A nanobody that binds across a helix and its neighbouring strands faces a mixed chemical problem: it must cover hydrophobic side chains while accommodating the charged ones among them. The target here was a polymerase nucleotidyl transferase domain-containing protein from Pyrodictiaceae. All structures were predicted, and every judgement of binding came from scoring their interfaces, not from experiment.

Target sequence: MSRSYSDVLLEVMLERASLLKSWRQLVKKAVDAIKEVCPEAHVYITGSIVKGEWIAASDIDLIIVLTREPDMREAARIIEHVWKKLGLLHTHPLEIHVTGPEGLERYKRKGVLVQLA

Starting nanobody: QVQLVESGGGLVQPGGSLRLSCAASGSITPPLEMGWYRQAPGEQRESVASMAIPGFIKYADSVKGRFTISRDNAKNTVALQMNSLKPEDTAVYYCHAWDYVNANEVDYWGQGTQVTVSS

Residues are numbered sequentially along each chain, not by an antibody scheme. The target helix presented Leu20, Trp23 and Val27 among the basic Lys21, Arg24 and Lys28, while its strands contributed Ile45, Ile60, Val114 and Leu116. The binder approached with CDR1 (around positions 29–33), CDR2 (52–58) and CDR3 (98–107). Each variant was made from, and compared with, the best design so far, called the reference.

## Variant 1

Gly55Tyr + Tyr100Trp + Asn102Phe decreased predicted affinity. Binder Tyr100 had rested against target Val27, Lys28 and Val31, while the other two positions only grazed the target. The added aromatic bulk may have been hard to accommodate, but the variant had no reliable pose to confirm this.

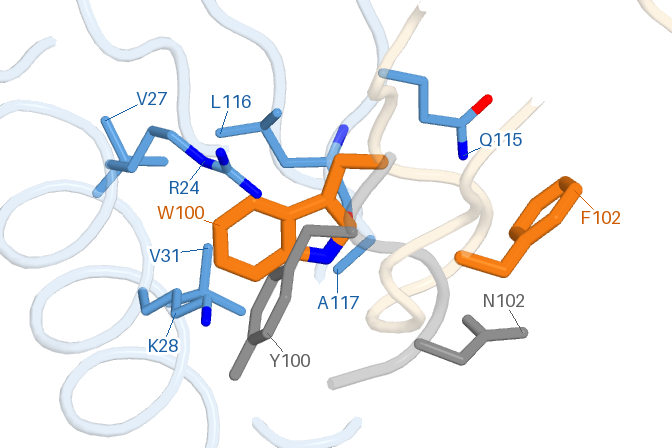
Tyr100Trp + Asn102Phe near target Val27, Lys28 and Leu116, with old side chains gray, new ones orange and target residues blue. Dashes in these pictures mark polar contacts in a single prediction; the description keeps to bonds found in a majority of the models.

## Variant 2

With Thr29Met + Glu33Trp + Lys58Gln, the modelled interface deteriorated. Binder Glu33 had formed a salt bridge with target Arg24, which tryptophan cannot do, and binder Lys58 had hydrogen-bonded to the backbone of target Lys21. The new placement was too uncertain to identify the cause.

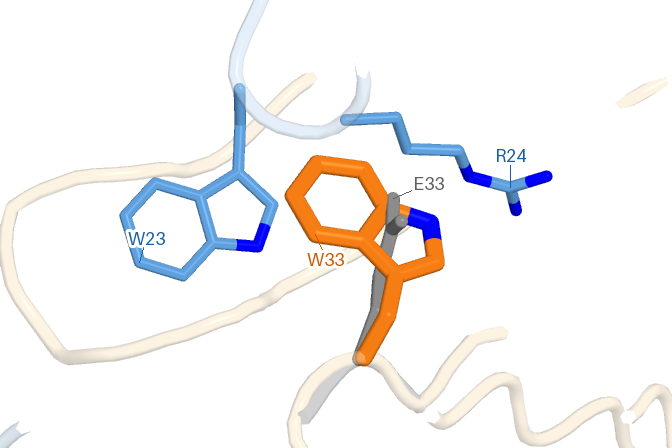
Glu33Trp, overlaid on the reference pose, beside target Trp23 and Arg24.

## Variant 3

Leu32Ser + Tyr100Asp was predicted to be harmful. Binder Leu32 had covered target Val114 and Leu116, and Tyr100 had covered the helix valines. Small polar replacements probably suited these greasy surfaces poorly, although no dependable pose emerged.

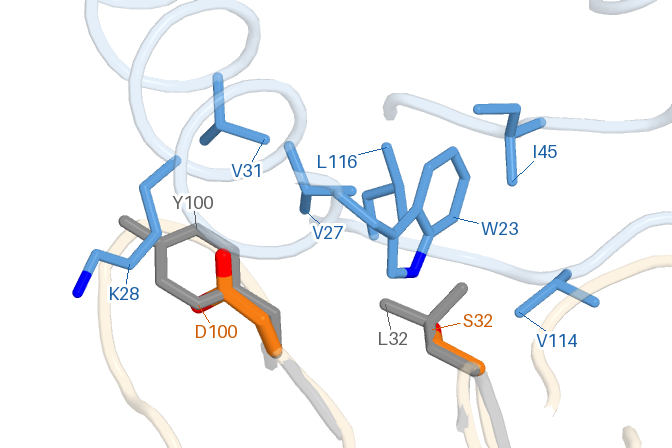
Leu32Ser + Tyr100Asp, overlaid on the reference pose, near target Val27, Val114 and Leu116.

## Variant 4

Predicted affinity fell with Pro54Val + Trp98Tyr + Asn102Met. Binder Pro54 had touched target Trp23 and Ile60, and Trp98 had lain against target Arg24 and Val27. Without a credible pose, the loss could not be assigned to any one mutation.

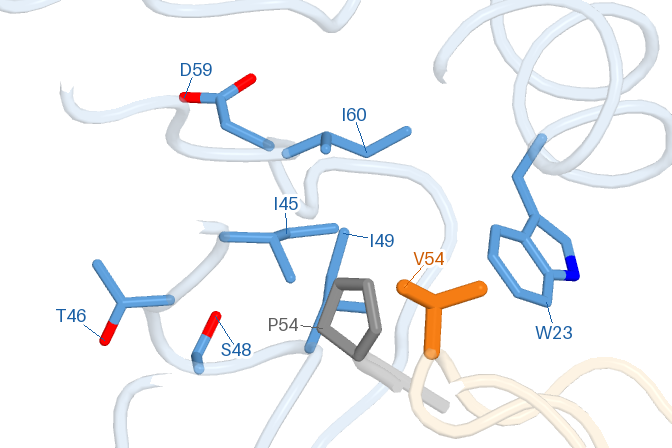
Pro54Val near target Trp23, Ile45 and Ile60.

## Variant 5

Leu32Phe + Ala52Thr + Tyr100Leu worsened the modelled interface. Binder Ala52 had sat against target Trp23, where a branched side chain might be crowded. The other mutations kept hydrophobic character but altered shape. The pose was again unresolved.

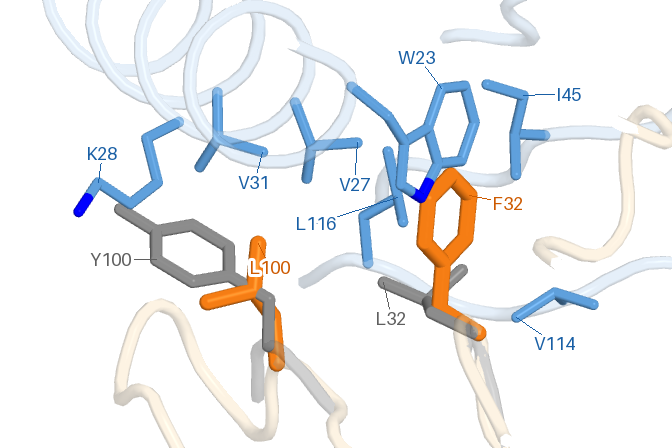
Leu32Phe + Tyr100Leu, overlaid on the reference pose, near target Val27, Val114 and Leu116.

## Variant 6

For Pro54Met + Phe56Val + Asn102Tyr, predicted affinity decreased. The binder's Phe56 ring had spanned target Leu20, Trp23 and Ile60. Valine would probably cover less of that patch, but the model could not place this variant with confidence.

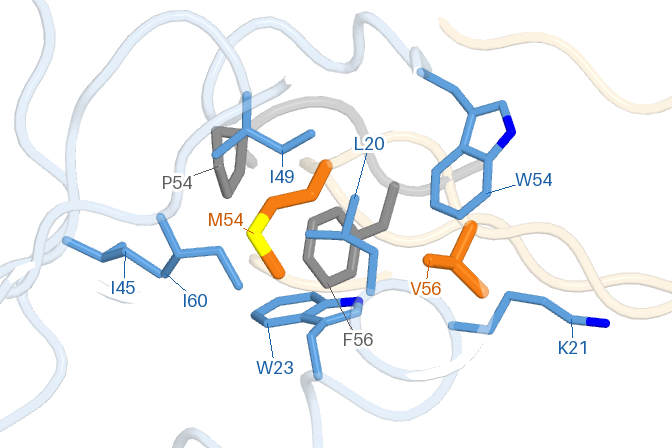
Pro54Met + Phe56Val near target Leu20, Trp23 and Ile60.

## Variant 7

Ala52Thr + Ile53Tyr + Pro54Glu was also predicted to be harmful. These consecutive binder residues had met target Trp23, Val50, Ile60 and Val114. A carboxylate is costly to bury among such nonpolar groups, a plausible explanation in the absence of a trustworthy pose.

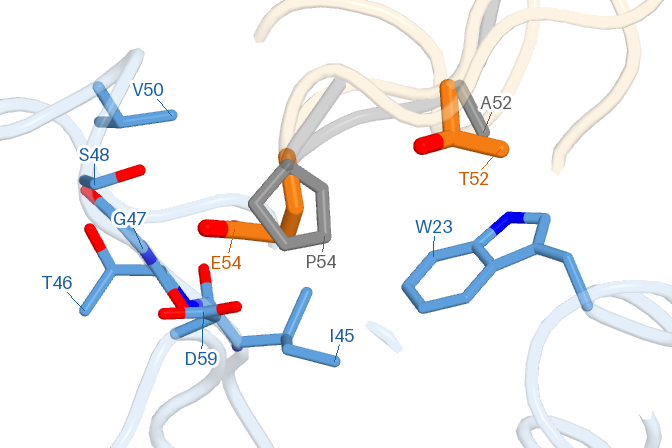
Ala52Thr + Pro54Glu, overlaid on the reference pose, near target Trp23, Ile45 and Asp59.

## Variant 8

The modelled interface deteriorated with Leu32Val + Ile53Thr + Asn102Val. Binder Leu32 and Ile53 had both contacted target Val114. Shortening both may have thinned the hydrophobic packing, though the variant's position remained uncertain.

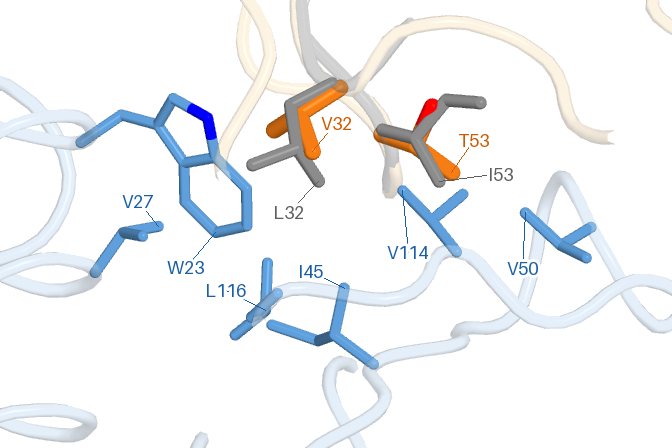
Leu32Val + Ile53Thr, overlaid on the reference pose, near target Val50, Val114 and Leu116.

## Variant 9

Phe56Tyr + Trp98Tyr + Asp99Thr greatly increased predicted affinity, and this variant became the reference. The pose shifted. Binder Tyr56 lay against target Lys21 and Trp23, Tyr98 met target Trp23 and Arg24, and Thr99 just brushed target Val114.

Binder Leu32 and Glu33 also gained contact with target Trp23, and Leu32 exchanged target Leu116 for Ile45. Closer packing around the target's indole ring apparently outweighed the lost salt bridge from binder Glu105 to target Lys28. No single mutation could be credited.

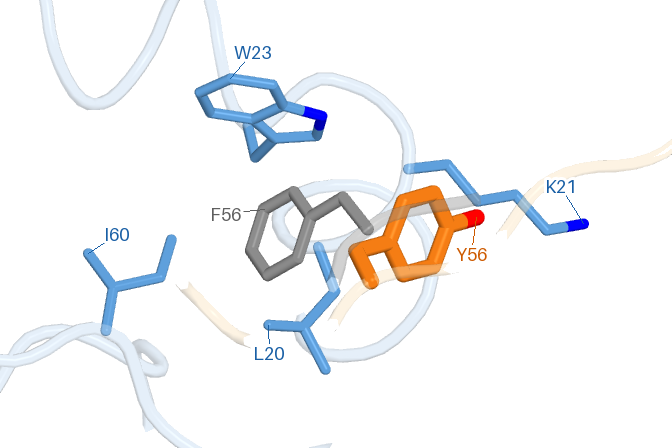
Phe56Tyr beside target Leu20, Lys21, Trp23 and Ile60.

## Variant 10

Pro31Phe + Pro54Phe improved the modelled interface and was carried forward. Binder Pro54 had by now touched only target Trp23, whereas Phe54 also reached target Ile45 and Ile60. The larger ring probably filled hydrophobic space between helix and strands, offsetting a lost backbone hydrogen bond from binder Ala103 to target Leu116. Binder position 31 made no consistent contact before or after, though an effect on loop shape remained possible.

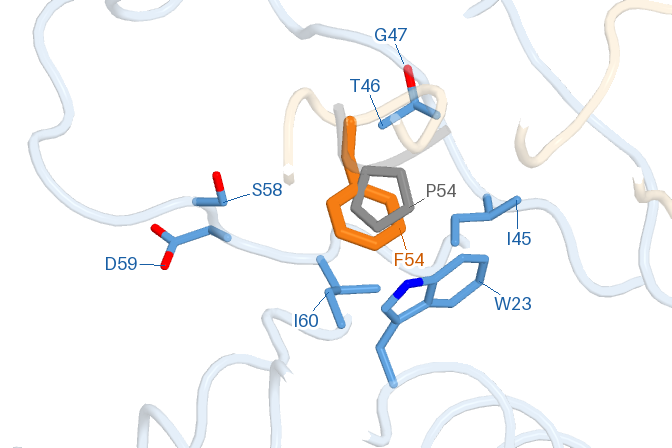
Pro54Phe among target Trp23, Ile45 and Ile60.

## Variant 11

Thr99Ile + Tyr100Gln + Glu105Leu sharply decreased predicted affinity. The binder adopted a different pose, with Ile99 making no lasting contact. Position 100 left target Leu116 for Trp23, and Leu105 moved from near target Lys28 to Thr46, Gly47 and Val112. These new contacts evidently did not compensate for the old arrangement.

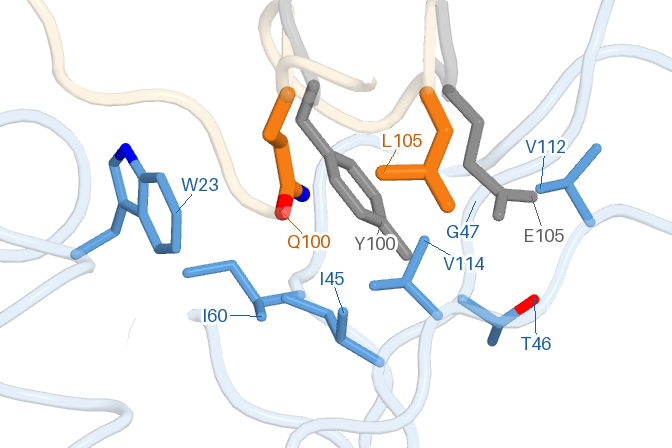
Tyr100Gln + Glu105Leu near target Trp23, Thr46 and Val112, with the old binder overlaid on the new pose.

## Variant 12

With Phe54Val + Tyr56Trp + Tyr98Leu, the modelled interface deteriorated severely. All three binder positions lost target Trp23, and Val54 also lost target Ile60. Binder Ala103 gained hydrogen bonds to target Lys28 and Leu116, but these seemingly could not replace aromatic packing around the indole.

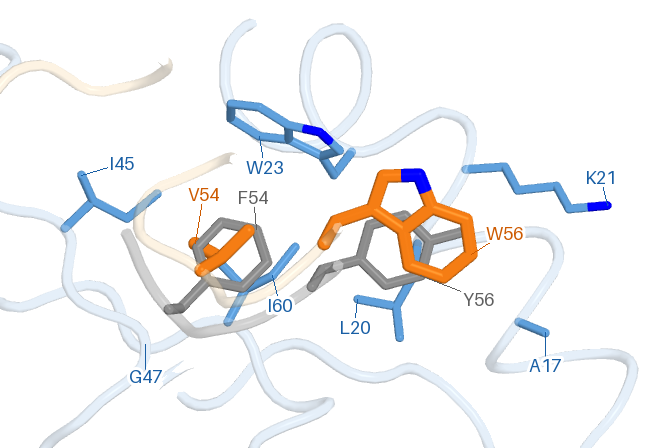
Phe54Val + Tyr56Trp near target Leu20, Trp23 and Ile45.

## Variant 13

Tyr56Trp + Tyr100Ile left predicted affinity essentially unchanged, so the reference stayed. Binder Trp56 kept target Lys21 but lost Leu20 and Trp23. Binder Ile100 retained target Leu116 and added Lys28, while Asn102 gained a backbone hydrogen bond to target Leu116. Gains and losses may have cancelled.

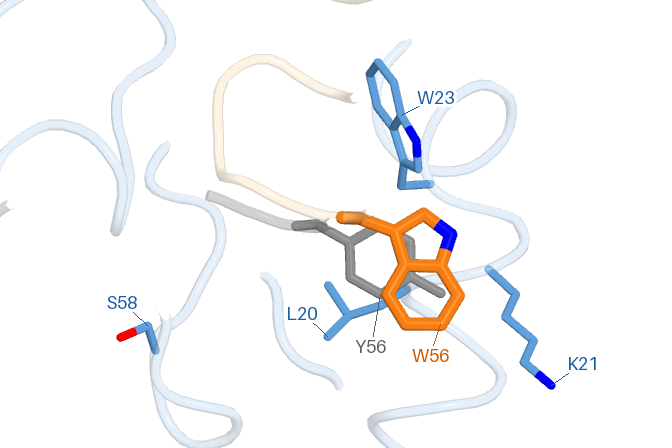
Tyr56Trp beside target Leu20, Lys21 and Trp23.

## Variant 14

Glu33Gln + Phe54Gln + Tyr98Glu was predicted to be very harmful. All three original binder residues had packed against target Trp23, and Glu33 had paired with target Arg24. No reliable pose remained, plausibly because two aromatic rings had given way to polar groups at a hydrophobic centre.

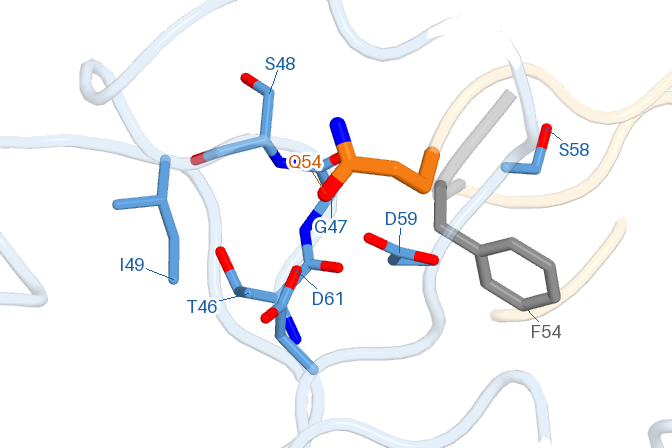
Phe54Gln, overlaid on the reference pose, near target Thr46, Gly47 and Asp59.

## Variant 15

Glu33Asp + Ile53Leu + Tyr56Phe was predicted to be harmless, but did not displace the reference. The shorter binder Asp33 kept target Trp23 while losing the salt bridge to target Arg24. Binder Leu53 added target Val112 to its Gly47 contact, and Phe56 preserved the tyrosine's partners. Neither that salt bridge nor the hydroxyl appeared essential here.

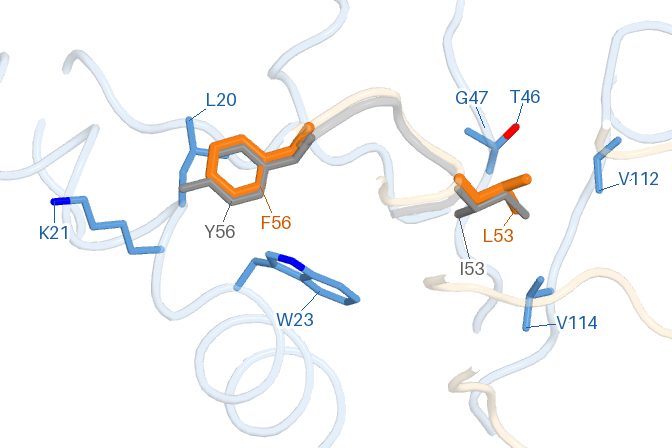
Ile53Leu + Tyr56Phe near target Leu20, Trp23, Gly47 and Val112.

## Variant 16

Predicted affinity increased with Lys58Asp + Tyr98Trp + Tyr100Ile, which became the reference. Binder Lys58 had been barely in contact with the like-charged target Lys21, and Asp58 formed a salt bridge with it. Binder Trp98 kept target Trp23 and Arg24, while Ile100 kept target Leu116.

Along the target strand, binder Pro30 gained Val114, Leu32 regained Leu116, and Asn102 hydrogen-bonded to the Leu116 backbone. Charge complementarity and strand contact may both have helped, despite binder Phe54 losing target Ile45.

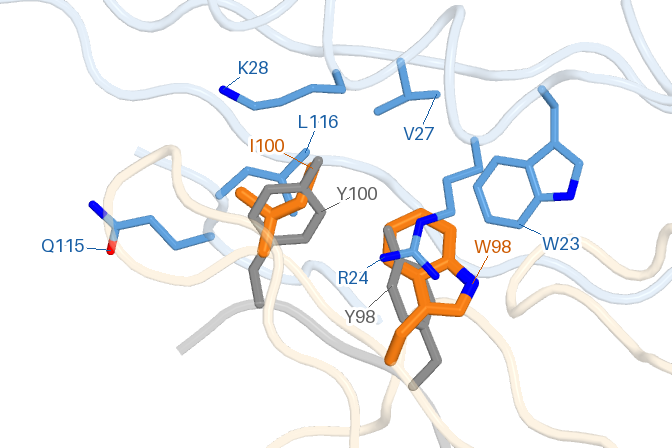
Tyr98Trp + Tyr100Ile near target Trp23, Arg24 and Leu116.

## Variant 17

Tyr56Trp + Ala103Leu + Asp107Glu decreased predicted affinity. Binder Leu103 reached target Val31, Lys35, Val43 and Ala117 but lost the alanine's backbone hydrogen bond to target Lys28. Binder Trp56 traded target Lys21 for Ile60, which Phe54 lost, and Glu107 preserved the salt bridge to target Arg24. The added bulk may have disturbed neighbouring residues, but the contacts gave no clear explanation.

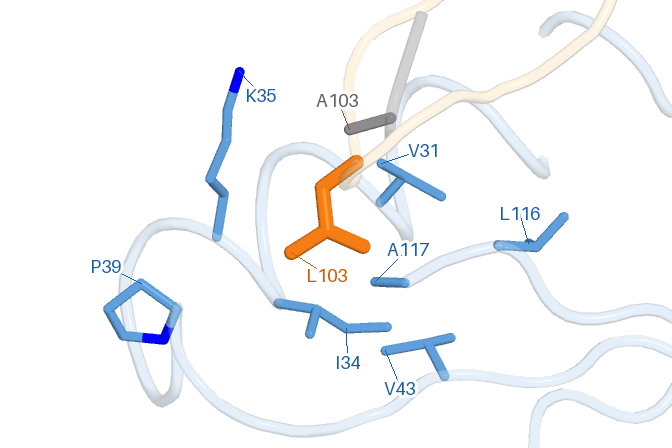
Ala103Leu near target Val31, Lys35, Val43 and Ala117.

## Variant 18

The modelled interface deteriorated greatly with Ala52Asp + Tyr56Phe. Binder Asp52 added a hydrogen bond to target Trp23, but Glu33 lost its packing on that ring, and Phe56 retained only target Leu20. Because Tyr56Phe had been tolerated in variant 15, the likelier cause was the charge introduced beside the indole, although the backgrounds differed.

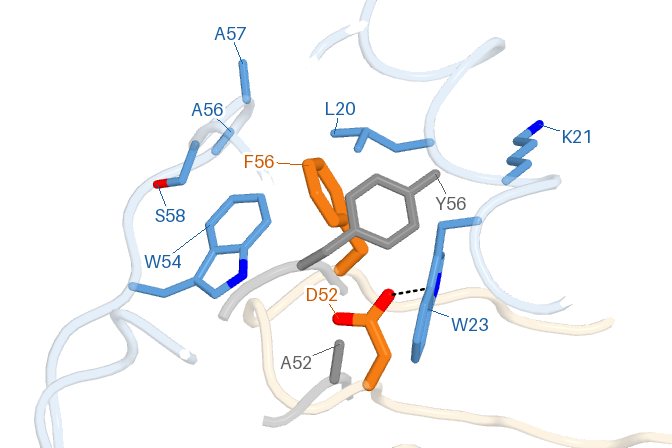
Ala52Asp + Tyr56Phe near target Leu20, Lys21 and Trp23.

## The final design

Variant 16 was the best overall, with a confidently modelled interface and far higher predicted affinity than the start. It carried Pro31Phe + Pro54Phe + Phe56Tyr + Lys58Asp + Asp99Thr + Tyr100Ile, position 98 having returned to tryptophan.

Final nanobody: QVQLVESGGGLVQPGGSLRLSCAASGSITPFLEMGWYRQAPGEQRESVASMAIFGYIDYADSVKGRFTISRDNAKNTVALQMNSLKPEDTAVYYCHAWTIVNANEVDYWGQGTQVTVSS

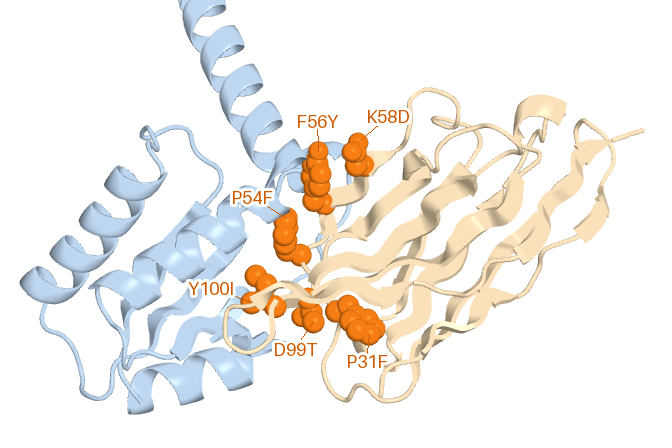
The final complex, with the target pale blue, the binder pale orange and side chains that differ from the start as orange spheres.

The predictions favored, above all, enclosing target Trp23. That meant aromatic rings at binder positions 54, 56 and 98, with leucine at 32 and a small, uncharged alanine at 52. Along the target's Val114–Leu116 strand, they favored hydrophobic packing from binder Pro30, Leu32 and Ile100, plus backbone hydrogen bonds from positions 102 and 103. Acidic side chains suited the basic rim, with binder Asp58 facing target Lys21, and Glu105 and Asp107 facing target Arg24.

The models disfavored combinations that shrank the aromatic cluster or put new polar groups into it, and extra bulk at binder position 56 or 103 brought no net gain. Since mutations were always tested together, these preferences remained inferences about each position.